# A minibinder against an HTH luxR-type domain

The target is an HTH luxR-type domain-containing protein from Actinomycetota.

Target sequence: MSRADEDPELTREDIVLLQAMSTDDTLEAIARRLDTSVRTLRRRSRSLHDRIGVSGRVEAAVWAACRGLVSR

Starting binder: GLKKLYKKFKKKLEKVKNPSPKAQNVADIVLSTLRAFIEEQEEEEDDDDDEEMTEEELEKIVDKAIKAIKELNAEE

Every structure and binding outcome here is a computed prediction, and nothing has been measured.

## The central face

The first mutant changes the binder's V to T at position 30, T to V at position 33 and D to N at position 49. In its second helix, V30 rests on the target's V62, and T33 on the target's R57, V58 and A61. D49, in a loop, has no lasting partner.

Introducing these mutations is predicted to raise binding, and all become part of the running best. T30 and V33 keep the same neighbours, N49 stays free, and the binder's I29 now reaches the target's A61. Valine may suit the largely nonpolar patch better than threonine, but the mutations cannot be credited separately.

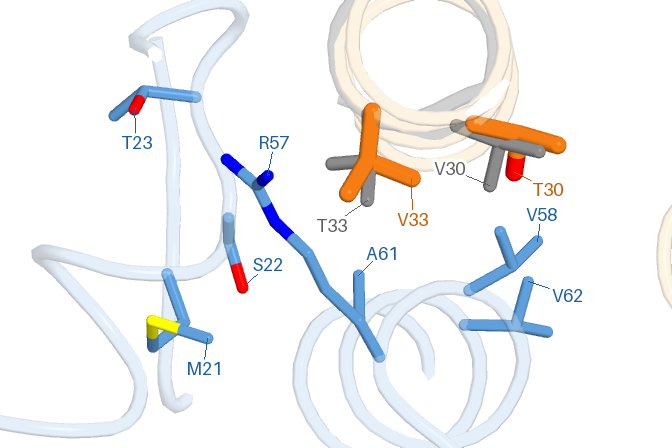
T to V at position 33 and V to T at position 30 near the target's R57, V58, A61 and V62, with old side chains gray, new ones orange and target residues blue. These views use one predicted model apiece and draw its polar contacts as dashes; the text follows the consensus of the predictions, so the two can differ.

Next come F to L at position 37, E to K at position 40 and I to T at position 61. F37 touches the target's V58, E40 lies against its L27 and hydrogen-bonds to that backbone, and I61, in the third helix, meets its V58 and E59.

The predicted outcome, against the running best, is a wash, so none is kept. L37 and T61 preserve their contacts, while K40 gives up L27 and approaches the target's like-charged R42. Either these positions are tolerant or opposing effects cancel.

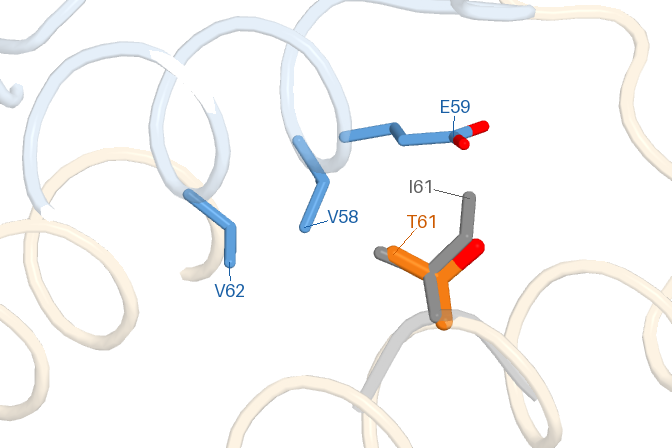
I to T at position 61, with the target's V58, E59 and V62.

A single mutation follows, E to D at position 51, a loop site with no steady hold on the target. Where it is made, predicted affinity is preserved, and the running best stands. D51 finds no partner either, and the binder's D28 loses touch with the target's R72 at no evident cost.

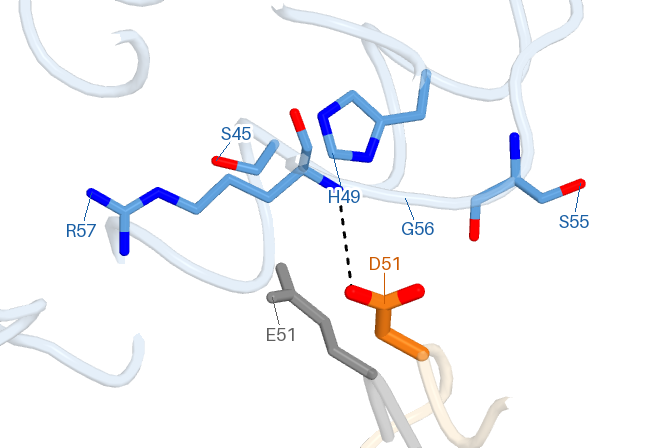
E to D at position 51, with the target's S45, H49, S55, G56 and R57.

## The far end of the second helix

This mutant combines F to L at position 37, E to K at position 39 and E to D at position 51. Of the old residues, only F37 has a regular partner, the target's V58.

Introducing the set is expected to raise binding, and it is carried forward. L37 stays on V58 and D51 remains free. K39 forms a salt bridge with the target's D24, hydrogen-bonds to its backbone and lies against the target's T26, which the binder's E40 now also touches. A positive charge plausibly suits this acidic rim, although no mutant tests it alone.

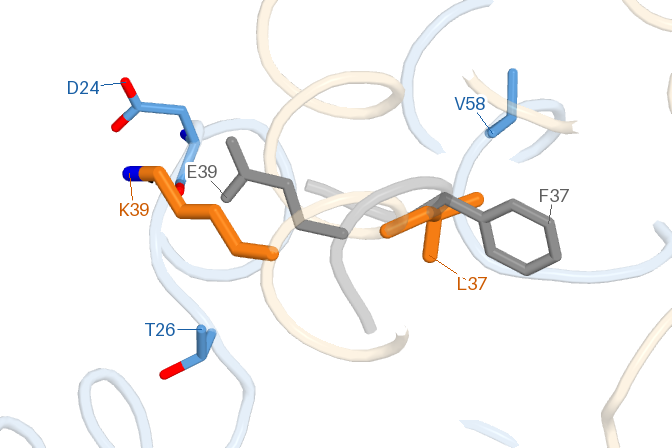
E to K at position 39 and F to L at position 37, with the target's D24, T26 and V58.

The next mutations are L to M at position 37, which touches the target's V58, and K to G at position 39, which engages its D24 and T26.

The computed outcome, relative to the running best, is a loss, and both are dropped. M37 reaches R57 as well as V58, but G39 holds nothing. The binder's L34 replaces its L58 against V58, and its E43 nears the target's like-charged E28. The missing lysine contacts and glycine's weak helix preference are plausible causes, though methionine may contribute.

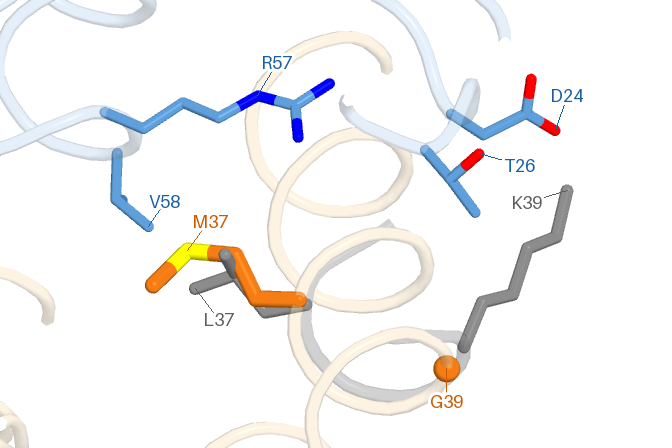
L to M at position 37 and K to G at position 39, with the target's D24, T26, R57 and V58.

## The first helix and its ends

G to S at position 1 is paired with L to V at position 13, in the first helix. Neither old residue stays in contact with the target. Where these mutations are made, predicted affinity climbs, and both join the running best. The new residues make no steady contact either, so the interface does not explain the gain.

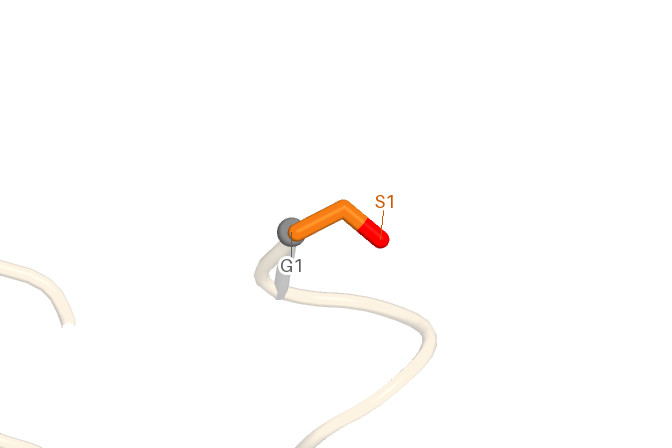
G to S at position 1, with no target residue near enough to draw.

K to R at position 3 and K to G at position 17 replace two lysines that are not engaged with the target. Introducing them is predicted to leave binding intact, and they are not retained. Neither replacement gains a partner. The binder's D51 forms a salt bridge with the target's R46, without apparent benefit.

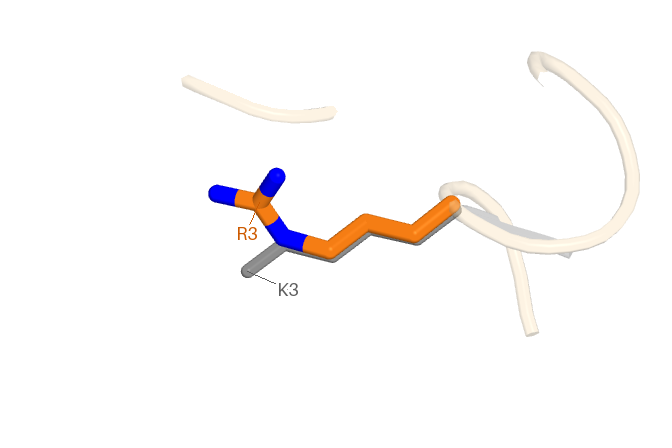
K to R at position 3, with no target residue within drawing range.

## Along the second helix

This mutant carries L to Q at position 34 and E to Q at position 40. L34 grazes the target's V58. E40 lies against the target's T26 and L27, hydrogen-bonds to the L27 backbone and pairs with its R57.

The modelled outcome, beside the running best, is a wash, and the pair is set aside. Q34 leaves the interface, and the binder's V33 picks up the target's A61. Q40 loses T26 and the salt bridge but keeps both the packing and the hydrogen bond at L27, as an amide can. The charge at position 40 therefore seems dispensable.

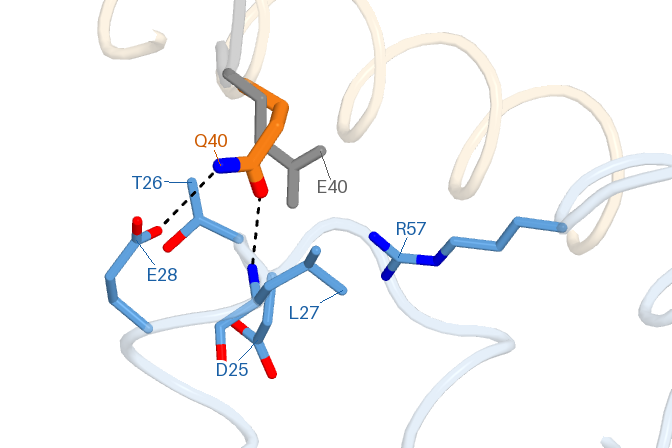
E to Q at position 40, with the target's T26, L27 and R57.

R to D at position 35 comes with K to P at position 39. Both old residues form salt bridges with the target's D24. R35 also sits near its like-charged R72, while K39 touches T26 and bonds to the D24 backbone.

Where these mutations are made, predicted affinity slips, so neither is adopted. D35 sets a negative charge beside D24, and P39 has no partner. The binder's L37 comes away from V58, and its E40 no longer packs against T26 and L27. Charge repulsion and proline's disruption of the helix could each be responsible.

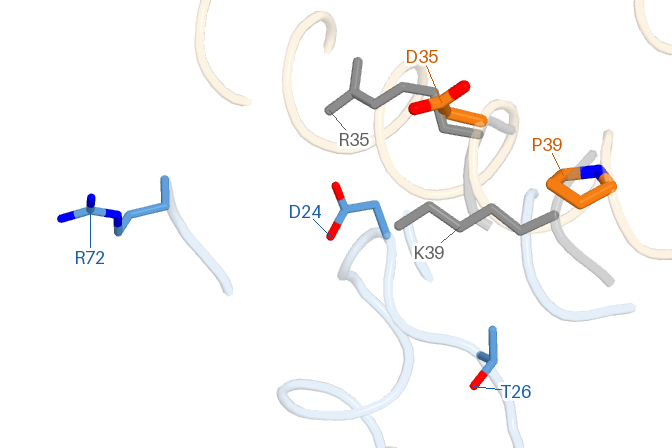
K to P at position 39 and R to D at position 35, with the target's D24, T26 and R72.

The next mutant changes N to L at position 25, I to L at position 61 and L to V at position 72. N25 hydrogen-bonds to the backbone of the target's V70 and R72 and rests on its S71. I61 meets the target's S55, V58 and E59, and L72 brushes its C66.

Introducing the three is predicted to lower binding, and the running best is unchanged. L25 lies against S71 and R72, but its side chain cannot hydrogen-bond. L61 keeps only V58, and V72 settles on C66. Elsewhere, the binder's I29, L37 and M53 lose packing, while its K64 pairs with E59. The lost hydrogen bonds are a likely cause, though not an isolated one.

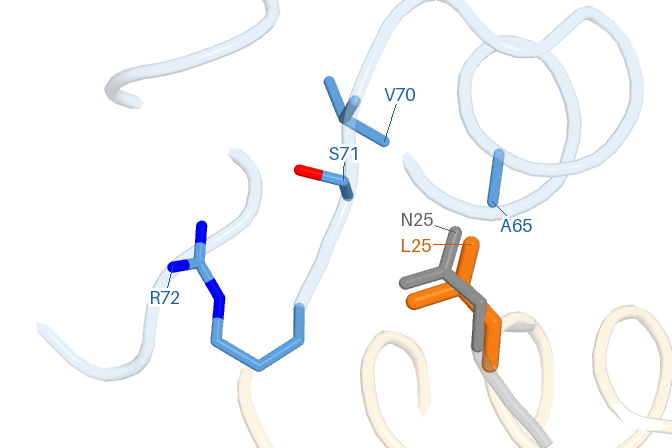
N to L at position 25, with the target's A65, V70, S71 and R72.

## The long loop and surrounding helices

M to P at position 53 alters a loop residue that rests on the target's S55. The predicted outcome, compared with the running best, is a gain, and the proline is kept.

P53 still touches S55. The binder's E52 now lies against the target's G56 and hydrogen-bonds to its R57 backbone, and the binder's D51 pairs with the target's R46, although I61 leaves V58. Proline restricts the backbone and may hold the loop in a shape that fits. The R46 bridge appeared earlier without a gain, so it is probably not the whole explanation.

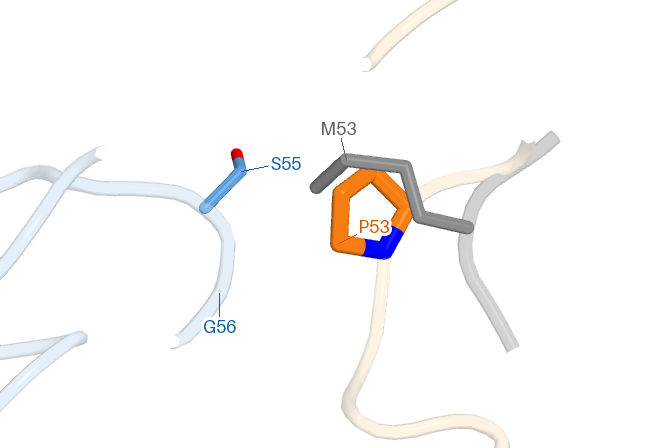
M to P at position 53, with the target's S55 and G56.

V to A at position 62 trims a third-helix residue with no steady target contact. Where it is made, computed affinity is preserved, and the running best keeps its valine. The alanine is equally uninvolved, which probably explains the indifference.

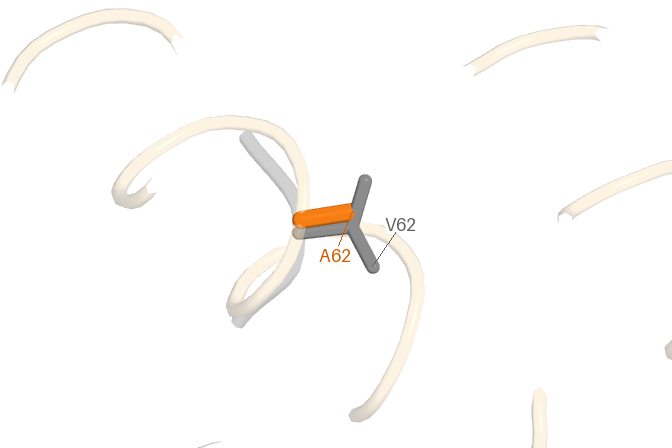
V to A at position 62, with no target residue close enough to show.

D to E at position 28 lengthens a side chain that only skims the target's R72. Introducing it is expected to leave binding intact, and it is not taken up. Glutamate skims R72 too, so the extra reach seems to add nothing.

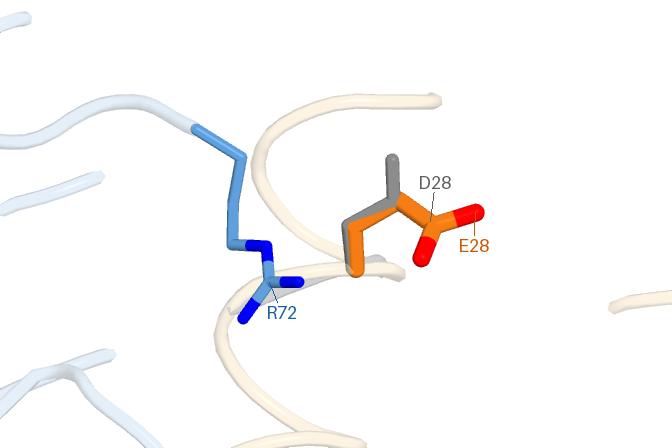
D to E at position 28, with the target's R72.

K to L at position 22 accompanies E to R at position 45. K22 hydrogen-bonds to the backbone of the target's C66, while E45, in the loop, is unattached.

The predicted outcome, against the running best, is a wash, and neither is kept. L22 makes only glancing contact with the target's A65 and C66. R45 pairs with the target's E28 but nears its positive R42, and the binder's E40 loses its bridge to R57. These gains and losses may offset each other.

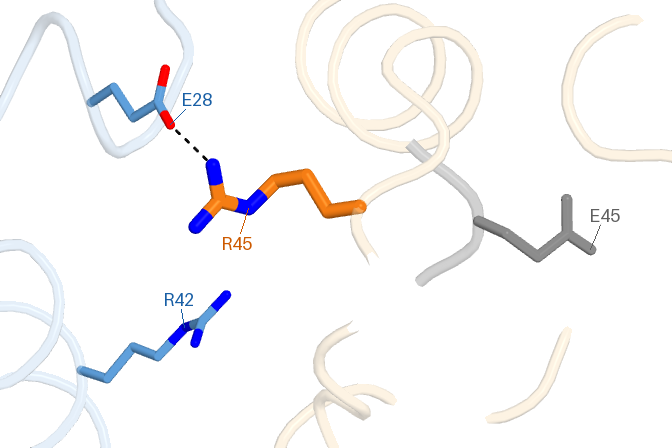
E to R at position 45, with the target's E28 and R42 and the old binder laid onto the new pose.

Another mutant joins R to L at position 35 with E to R at position 45. R35 has a salt bridge to the target's D24, and E45 has no partner.

Where these mutations are made, modelled affinity is preserved, and the running best stands. L35 hardly reaches D24, R45 finds no steady partner this time, and E40 again parts from R57. With K39 still present, the bridge from position 35 appears expendable.

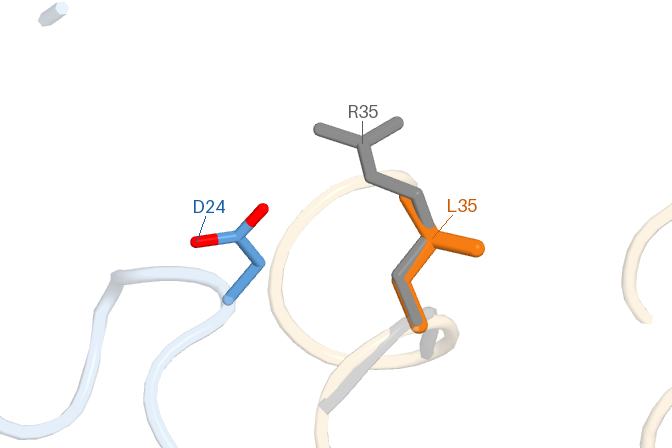
R to L at position 35, with the target's D24.

V to I at position 33, E to F at position 43 and E to L at position 52 are made together. V33 sits against the target's S22, R57 and V58, and E43 is near its like-charged E28. E52 touches the target's G56 and bonds to the R57 backbone.

Introducing these mutations is predicted to lower binding sharply, and they are discarded. I33 additionally contacts the target's T23 and A61, F43 scarcely meets E28, and L52 detaches. The binder's D51 switches from R46 to R42, and its S32 leaves T23. Crowding at position 33 or a released loop could explain the drop, but the causes cannot be separated.

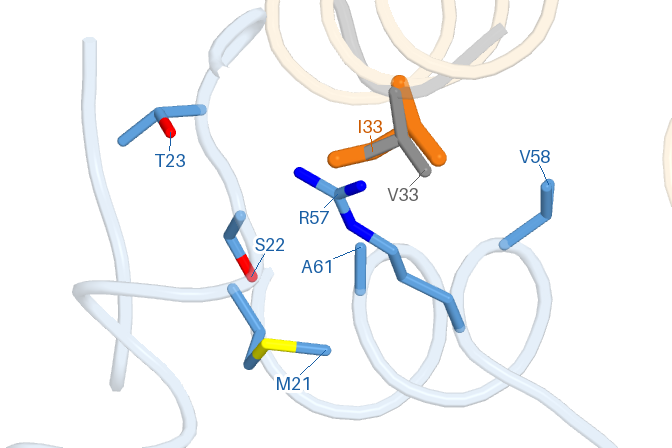
V to I at position 33, with the target's S22, T23, R57, V58 and A61.

## What the target asks of a binder

The best design overall is the mutant that introduces P53. It is predicted to bind far better than the start, with a confidently modelled interface.

Final binder: SLKKLYKKFKKKVEKVKNPSPKAQNVADITLSVLRALIKEQEEEEDDDNDDEPTEEELEKIVDKAIKAIKELNAEE

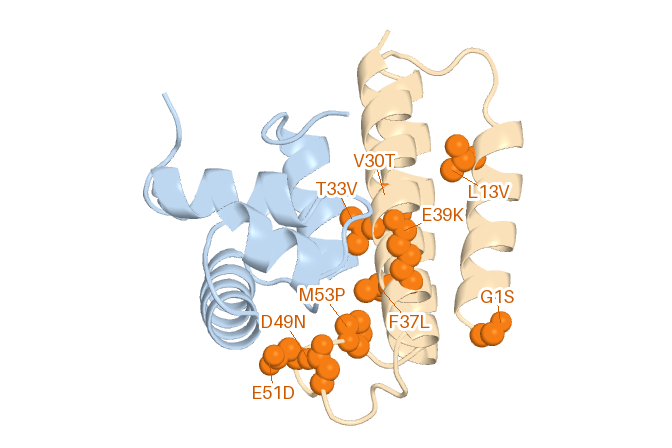
The final complex, with the target pale blue, the binder pale orange and side chains that differ from the start as orange spheres.

The predictions favor a compact, mostly nonpolar face on the second helix. The binder's V26, I29, T30, V33 and L37 cover the target's V58, A61, V62, A65 and C66, supported by L58, I61 and A65 from the binder's third helix.

Around this face, the favored designs carry polar residues that bond to exposed target backbone: N25 to V70 and R72, K39 to D24, and E52 to R57. The binder's K39 also complements the charge of D24, and proline at position 53 is the one mutation predicted to help on its own. The charges at positions 35 and 40 seem less important.

The predictions argue against glycine or proline at position 39, an acid at position 35 facing D24, leucine at positions 25 or 52, and added bulk at positions 33 and 43. Each appears only alongside other mutations, so these cautions remain inferences.